# Fitting a helical minibinder to a Campylobacter DUF1018 protein

The starting design is a 69-residue minibinder that lays its first and third helices against a DUF1018 domain-containing protein from Campylobacter.

Target sequence: MTKSQEIYRKKLLAMIHLHPFHKHAVQEGAWDVFLQSWGVGSCAELNVKELVNVLAVMDGKAAPRRFEDAATAPQVFAIRNAWQRVAVNVSETALLAFVGRIIKQPCTDVSKLSKKQASWVIAALRKMREAR

Starting design: SSSELSFIARVLAQAFRFAQREQGLDSPRVSRLLRAAARTTDEREASRLIREAAREFRRLLRERRRRAR

Here is the predicted structure of the unmutated complex.
Amino acid sequence: MTKSQEIYRKKLLAMIHLHPFHKHAVQEGAWDVFLQSWGVGSCAELNVKELVNVLAVMDGKAAPRRFEDAATAPQVFAIRNAWQRVAVNVSETALLAFVGRIIKQPCTDVSKLSKKQASWVIAALRKMREAR
Amino acid sequence: SSSELSFIARVLAQAFRFAQREQGLDSPRVSRLLRAAARTTDEREASRLIREAAREFRRLLRERRRRAR
Repeated sequence: MTKSQEIYRKKLLAMIHLHPFHKHAVQEGAWDVFLQSWGVGSCAELNVKELVNVLAVMDGKAAPRRFEDAATAPQVFAIRNAWQRVAVNVSETALLAFVGRIIKQPCTDVSKLSKKQASWVIAALRKMREAR
Repeated sequence: SSSELSFIARVLAQAFRFAQREQGLDSPRVSRLLRAAARTTDEREASRLIREAAREFRRLLRERRRRAR
């Protein structure tokens, strides 16, 4: 996260804490319950996209959503590179089938993985390489 | 004011529906309480209903935590 994104994130947190909904939810003992819509105990656990979503929900303009960060370009590269080194069949179709087994759901594009899913795939490929 | 509490109750009800789907928290009672809070024009009643819904939701969270161990 860049310095500009850090500043923006702090601004979002301030806007949330100054919002009338926050004041009333705290007064009614419902703020922690509200945050459970994102499965967190504090806004500090939410990323920037989720904080924007919190504000929109507090305004009655959106439903709560979780936003998983997309896999980074280095993670995608690491997956493709490791696959070429361990796979008998290096085709895209075979890679996507393997990835789908690891993440336990269909995958149509490695670049669409979350950071968490990509880390699972990288770990699996590392173990395959080590097992030779 | 009762209109502010009604709005808050509607927002909380929407948020709780999401928690039901995503976190496996299901309570007809919490949903009923929040809908009633959104409908009433009595500020004291709305506050009471929201507080009761919040207490019940916390109870559900504690129960889920025990089961997960």

Helix 1 supplies most of the nonpolar contact. Its Ile8, Val11, Leu12 and Ala15 cover a patch formed by the target's Phe21, Ala30, Phe34 and Val57, while its Phe18 rests on the target loop around Pro64. Helix 3 brings the charges, with binder Arg51 and Arg58 forming salt bridges to target Glu28 and Asp32, respectively.

Every structure and every verdict on binding here comes from computation rather than measurement. Each new design is built on the best one so far, the working design, and compared with it.

## The middle of helix 1

What happens with isoleucine in place of the binder's Leu12 and valine in place of its Gln14? Predicted binding is reduced. Leu12 touches target Phe21, Ala30 and Phe34, whereas isoleucine reaches only Phe21. Valine loses the contact of Gln14 with target Ala63, although binder Glu4 gains one with target His24. Both new side chains branch close to the backbone, which may limit their reach and suit a helix poorly, but their effects cannot be separated. Neither edit is kept.

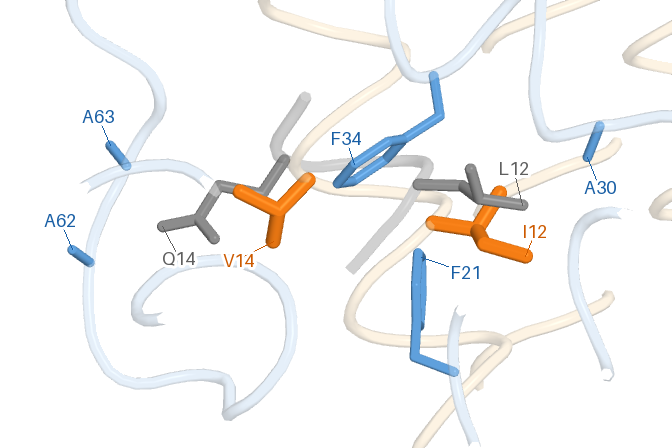
Isoleucine in place of Leu12 and valine in place of Gln14, with old side chains in gray, new ones in orange, and target Phe21, Ala30, Phe34 and Ala63 in blue. Here and below, any dashes link polar atoms that lie close in one sampled model; the description keeps to bonds found in a majority of the models.

## The far end of helix 3

Does lysine in place of the binder's Arg64 make a difference? It is predicted to improve binding, and this becomes the working design. The arginine only grazes target Gln36, and the lysine, also positively charged, has no lasting contact with the target. The contacts do not explain the gain.

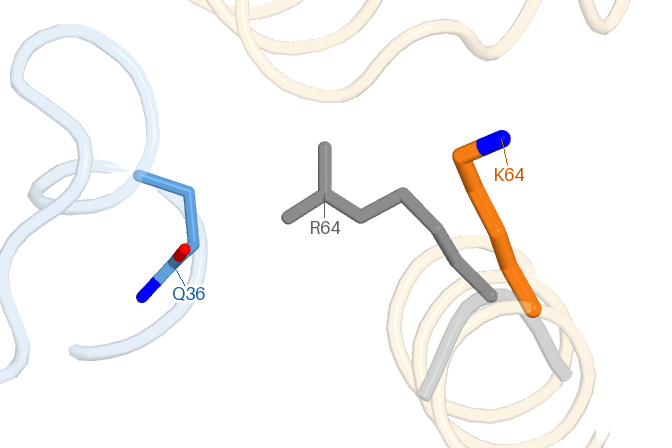
Lysine in place of Arg64, shown with target Gln36.

How does the binder fare with tyrosine in place of Arg58? Predicted affinity falls sharply, so the edit is dropped. Arginine forms a salt bridge with target Asp32, donates a hydrogen bond to the backbone of target Gly29 and leans on target Val33. Tyrosine lies against Asp32 and Val33 but makes neither polar interaction. A neutral ring is probably a poor substitute for a flexible, positive side chain beside this acidic spot.

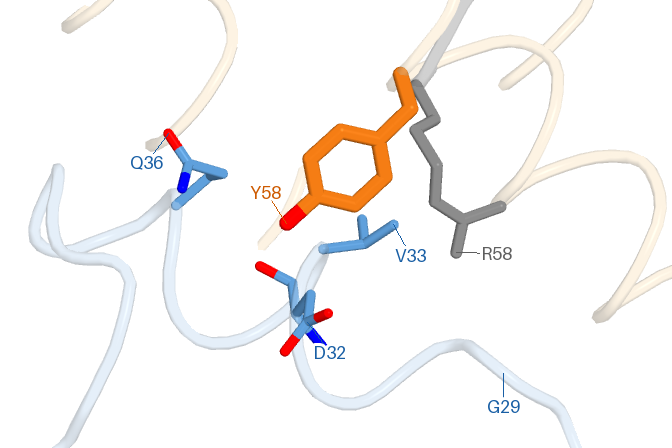
Tyrosine in place of Arg58, shown with target Gly29, Asp32 and Val33.

What about histidine in place of the binder's Arg65? Predicted binding is essentially unchanged, and the working design keeps its arginine. Arg65 hydrogen-bonds to target Gln36, while histidine finds no consistent partner. That bond seems to be worth little, perhaps because water competes well at the rim of an interface.

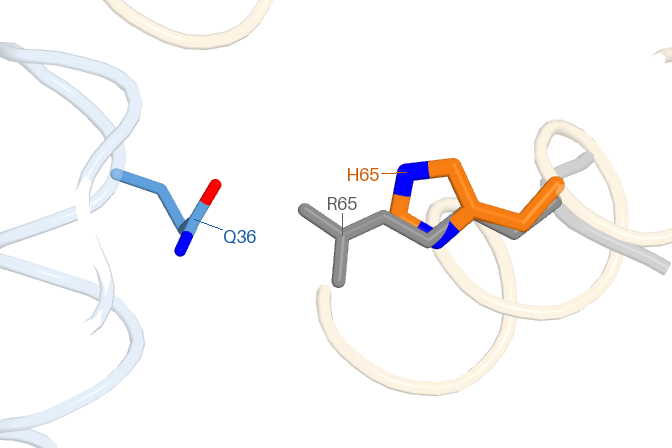
Histidine in place of Arg65, shown with target Gln36.

## The end of helix 1 and the middle of helix 3

What does arginine in place of the binder's Glu22 do? Predicted affinity rises, and the edit is carried forward. Glutamate, late in helix 1, merely brushes target Ser37 and Arg66. Arginine settles against target Trp38, even though this puts it near the like charge of Arg66. Its long side chain and flat, charged tip suit an aromatic neighbor, and that packing plausibly outweighs the repulsion.

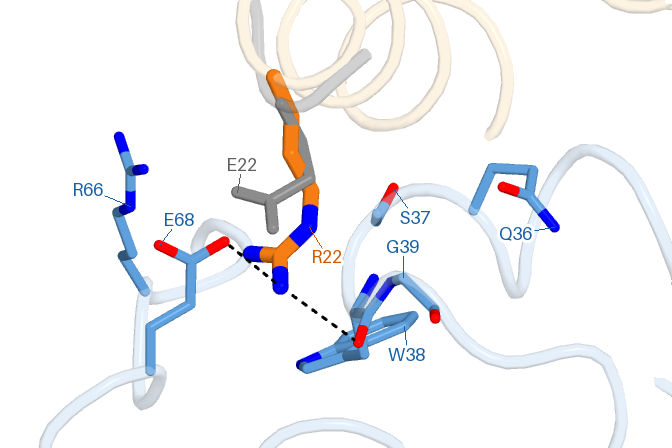
Arginine in place of Glu22, shown with target Ser37, Trp38 and Arg66.

What follows from serine in place of Ala19 in helix 1, together with tyrosine in place of Ala54 in helix 3? The pair is predicted to be severely damaging and is discarded. In the working design, these alanines sit against target Gln36 and Ala30, respectively. After the edits, the binder cannot be placed reliably on the target, so there are no new contacts to interpret. Tyrosine may be too bulky for the space beside Ala30, but the serine could also contribute.

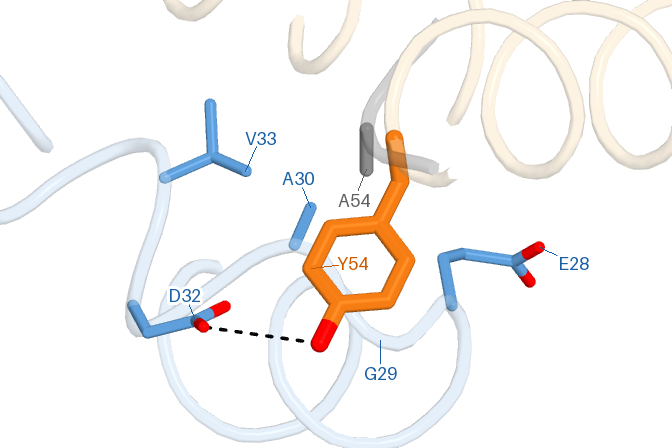
Tyrosine in place of Ala54, shown with target Glu28, Gly29, Ala30 and Val33.

How does a binder with methionine in place of both Gln14 and Arg22 compare? It is expected to bind about equally well, and the working design stands. Met14 touches target Ala63 and Pro64, just as glutamine does. Met22 stays on target Trp38 and removes the like charge near target Arg66. Although the edits could offset each other, the result suggests that reaching Trp38 matters more at position 22 than carrying a positive charge.

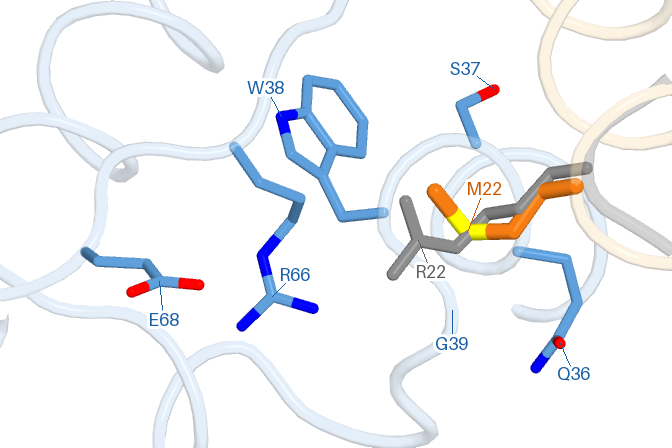
Methionine in place of Arg22, shown with target Ser37, Trp38 and Arg66.

## Along the target from Asp59 to Pro64

Does leucine in place of Phe7, early in the binder's first helix, change anything? Predicted affinity stays about level, and the edit is not adopted. The phenylalanine ring lies on target Asp59 and Gly60, which the smaller leucine hardly reaches. Meanwhile, binder Phe16 picks up a contact with target Ala30. Either the ring at position 7 adds little, or the new contact compensates.

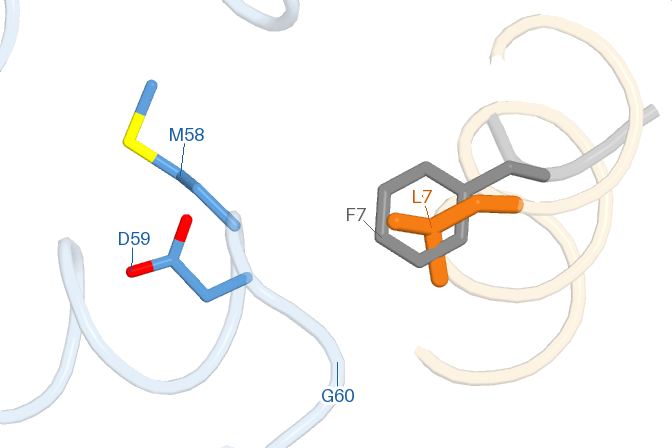
Leucine in place of Phe7, shown with target Met58, Asp59 and Gly60.

And leucine in place of Phe18, farther along that helix? This design is expected to be a much weaker binder, so phenylalanine stays. Both side chains touch target Pro64, and the contacts alone do not account for so large a loss. Aromatic rings often stack favorably against proline, however, and leucine may be unable to reproduce that broad, flat fit.

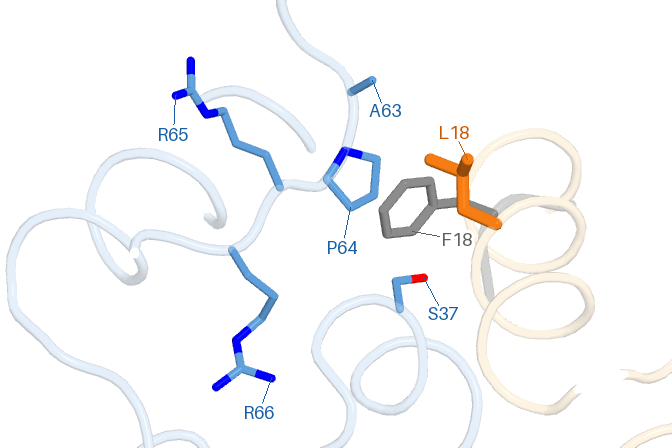
Leucine in place of Phe18, shown with target Ala63, Pro64 and Arg65.

What comes of leucine in place of the binder's Gln14 and threonine in place of its Ala54? The pair is predicted to be tolerated, with no real gain, and is not carried forward. Leucine preserves the contacts with target Ala63 and Pro64, threonine preserves the one with target Ala30, and binder Glu4 gains a hydrogen bond to target His24. Position 54 apparently has room for a little more than alanine, while position 14 can reach the loop without a polar tip.

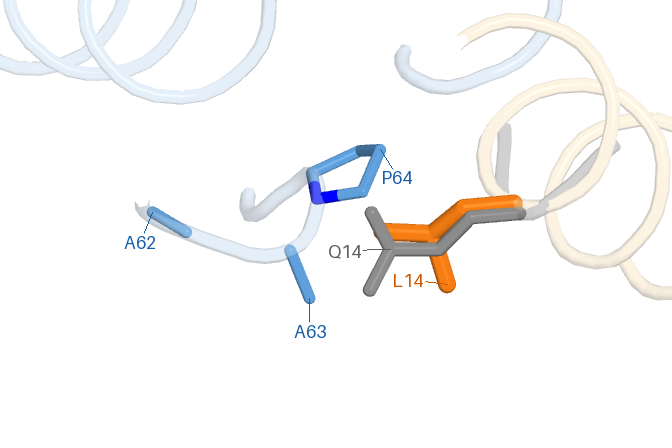
Leucine in place of Gln14, shown with target Ala62, Ala63 and Pro64.

## Around target Asp32 and Gln36

What is the effect of isoleucine in place of Gln23, at the end of the binder's first helix? It is predicted to impair binding and is left behind. Glutamine hydrogen-bonds to target Gln36, whereas the nonpolar isoleucine makes no persistent contact. Losing that pairing of amides is the likely cost, and a new hydrogen bond between binder Glu4 and target His24 does not make up for it.

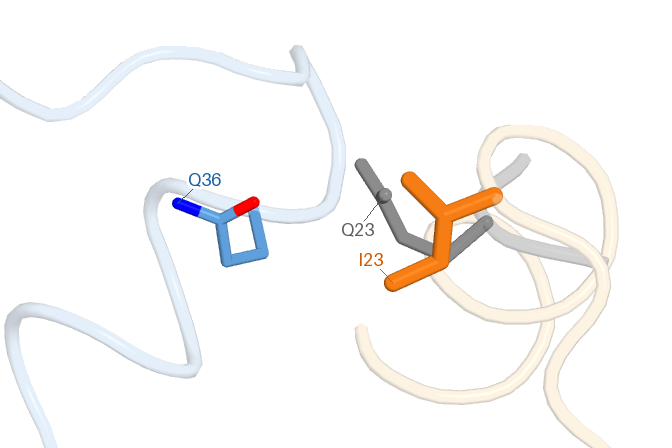
Isoleucine in place of Gln23, shown with target Gln36.

How does the binder respond to glutamate in place of Phe7 and lysine in place of Arg58? Predicted binding is improved, and both edits enter the working design. Glu7 gives up the ring's contacts with target Asp59 and Gly60. Lys58 retains the arginine's interactions with the target: the salt bridge to Asp32, the hydrogen bond to the Gly29 backbone and the contact with Val33.

Elsewhere, binder Glu4 gains a hydrogen bond to target His24, and binder Phe16 meets target Ala30. Helix 1 may be seated better, but both contacts have appeared before without a predicted gain. The cause remains uncertain, and neither edit can take the credit alone.

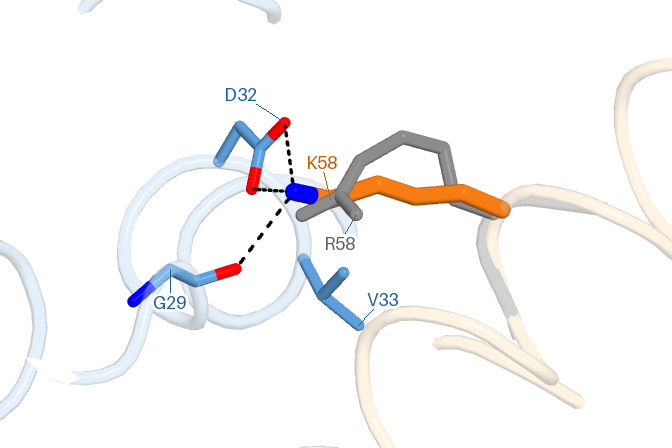
Lysine in place of Arg58, shown with target Gly29, Asp32 and Val33.

What about phenylalanine in place of Gln23, with glutamine in place of Arg69 at the binder's tail? Predicted affinity falls, and neither edit is retained. Phenylalanine touches target Gln36 but cannot form the glutamine's hydrogen bond, and binder Glu4 loses its bond to target His24. Position 69 has no stable target contact before or after. That makes position 23 the likelier cause, in line with the isoleucine result, though the tail edit is not tested alone.

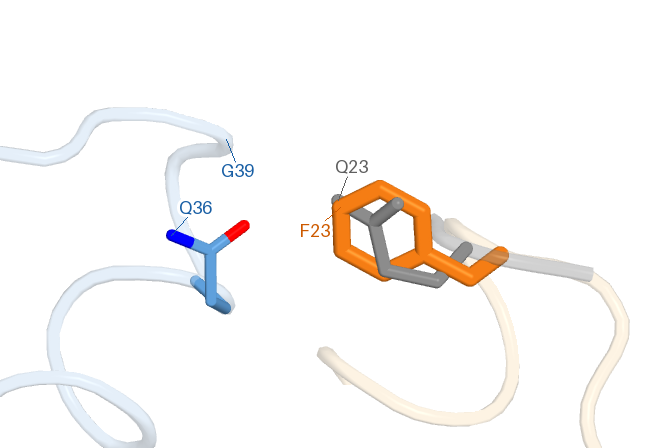
Phenylalanine in place of Gln23, shown with target Gln36 and Gly39.

Where do serine in place of Arg22 and arginine in place of Lys58 leave the binder? Predicted binding is greatly reduced, so the working design holds. In that design, Arg22 both rests on target Trp38 and hydrogen-bonds to the backbone of target Ser37. The short serine does neither and only skims target Gln36. Arg58 keeps the polar links to target Gly29 and Asp32 but loses Val33, and binder Glu4 and Gln14 lose their links to target His24 and Ala63. Lost reach at position 22 is a plausible cause, but the return to arginine at 58 may share the responsibility.

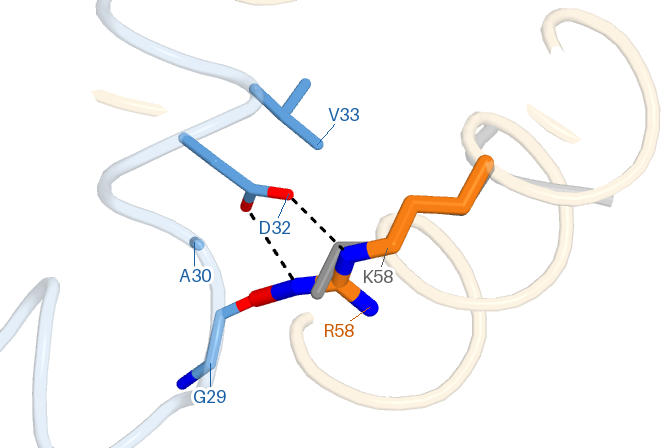
Arginine in place of Lys58, shown with target Gly29, Asp32 and Val33.

## The nonpolar patch and its rim

What does leucine in place of the binder's Phe16 bring? The design is expected to be a weaker binder and is set aside. From the middle of helix 1, phenylalanine spans target Ala30 and Val33, while leucine reaches only Val33. Binder Val11, Gln14 and Ala19 also lose their respective contacts with target Val57, Ala63 and Gln36, although binder Leu61 gains one with Gln36. These scattered losses suggest that the ring helps position the whole helix.

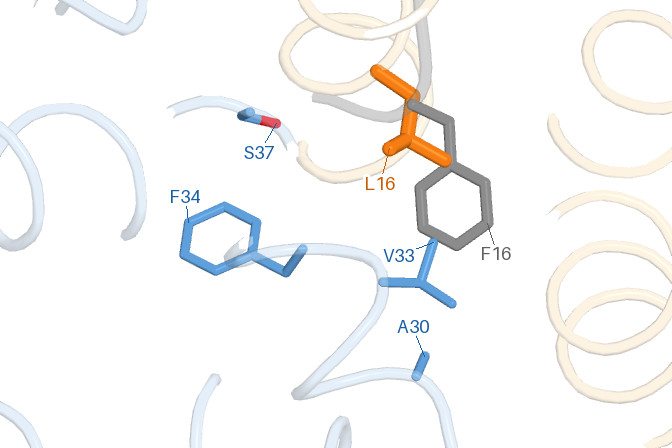
Leucine in place of Phe16, shown with target Ala30, Val33 and Phe34.

Does isoleucine in place of the binder's Val11 shift the balance? Predicted binding is much the same, and valine remains. Isoleucine keeps the contacts with target Phe21 and Val57 and extends to Gly60, while binder Glu4 loses its hydrogen bond to target His24. The patch seems to accommodate a slightly larger nonpolar side chain without any net benefit.

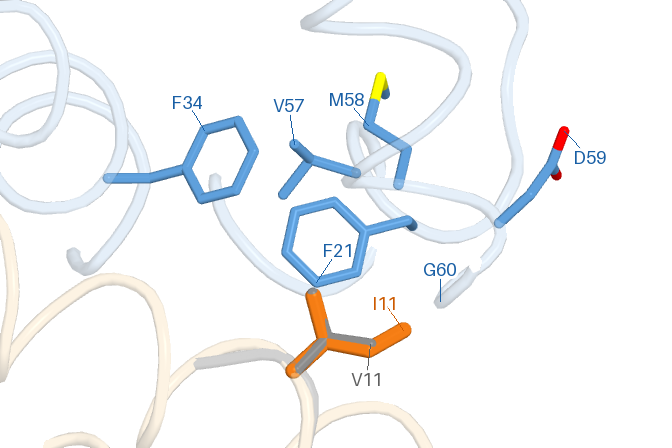
Isoleucine in place of Val11, shown with target Phe21, Val57 and Gly60.

What happens with threonine in place of Glu4, near the start of the binder's first helix? Predicted affinity hardly moves, and the edit is not taken up. Glutamate hydrogen-bonds to target His24, whereas threonine simply rests against it. This bond comes and goes across designs with quite different outcomes, so it is probably a minor contributor.

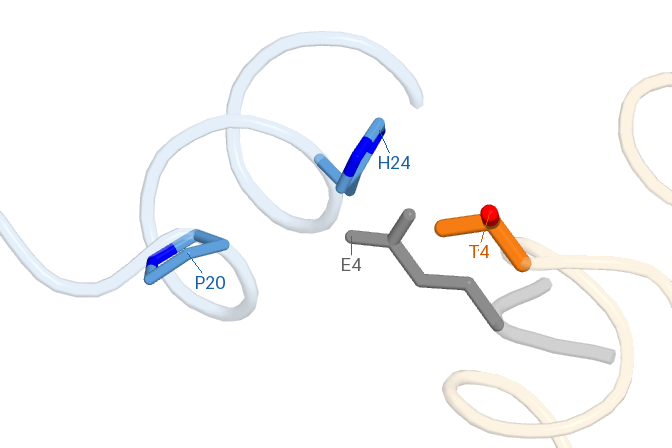
Threonine in place of Glu4, shown with target Pro20 and His24.

## The interface as a whole

The best design overall carries glutamate in place of Phe7, arginine in place of Glu22, and lysine in place of both Arg58 and Arg64. It is predicted to bind far better than the starting design, and its interface is modelled with confidence.

Final design: SSSELSEIARVLAQAFRFAQRRQGLDSPRVSRLLRAAARTTDEREASRLIREAAREFKRLLREKRRRAR

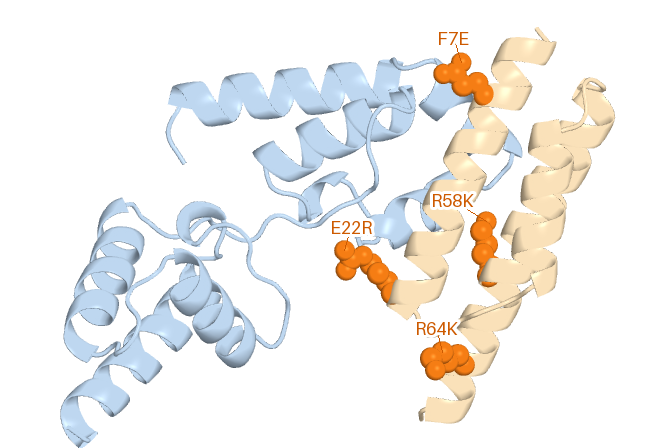
The whole final complex, with the target in pale blue, the binder in pale orange and the side chains that differ from the start as orange spheres.

The predictions favor a nonpolar face on helix 1, with binder Ile8, Val11, Leu12 and Ala15 covering the patch around target Phe21 and Phe34. Beside it, they prefer phenylalanine to leucine at binder position 16, over target Ala30 and Val33, and especially at 18, against target Pro64. Binder position 22 appears to need a long side chain that reaches target Trp38, such as arginine or methionine, and position 23 does best with a glutamine that hydrogen-bonds to target Gln36.

On helix 3, the favored arrangement sets positive side chains against the target's acids: lysine at 58 facing Asp32, and arginine at 51, which is never varied, facing Glu28. Between them, alanine or threonine fits at 54. Binder positions 4, 7 and 65 look more forgiving, as does 14 when it still reaches the target loop, and lysine is preferred at 64 for no evident reason.

The predictions argue against trading the charge at binder position 58 for a neutral ring, removing the rings at 16 or 18, or making 23 nonpolar. On the less certain evidence of paired edits, they also discourage a bulky residue at 54, a short one at 22, and side chains that branch near the backbone at 12 and 14.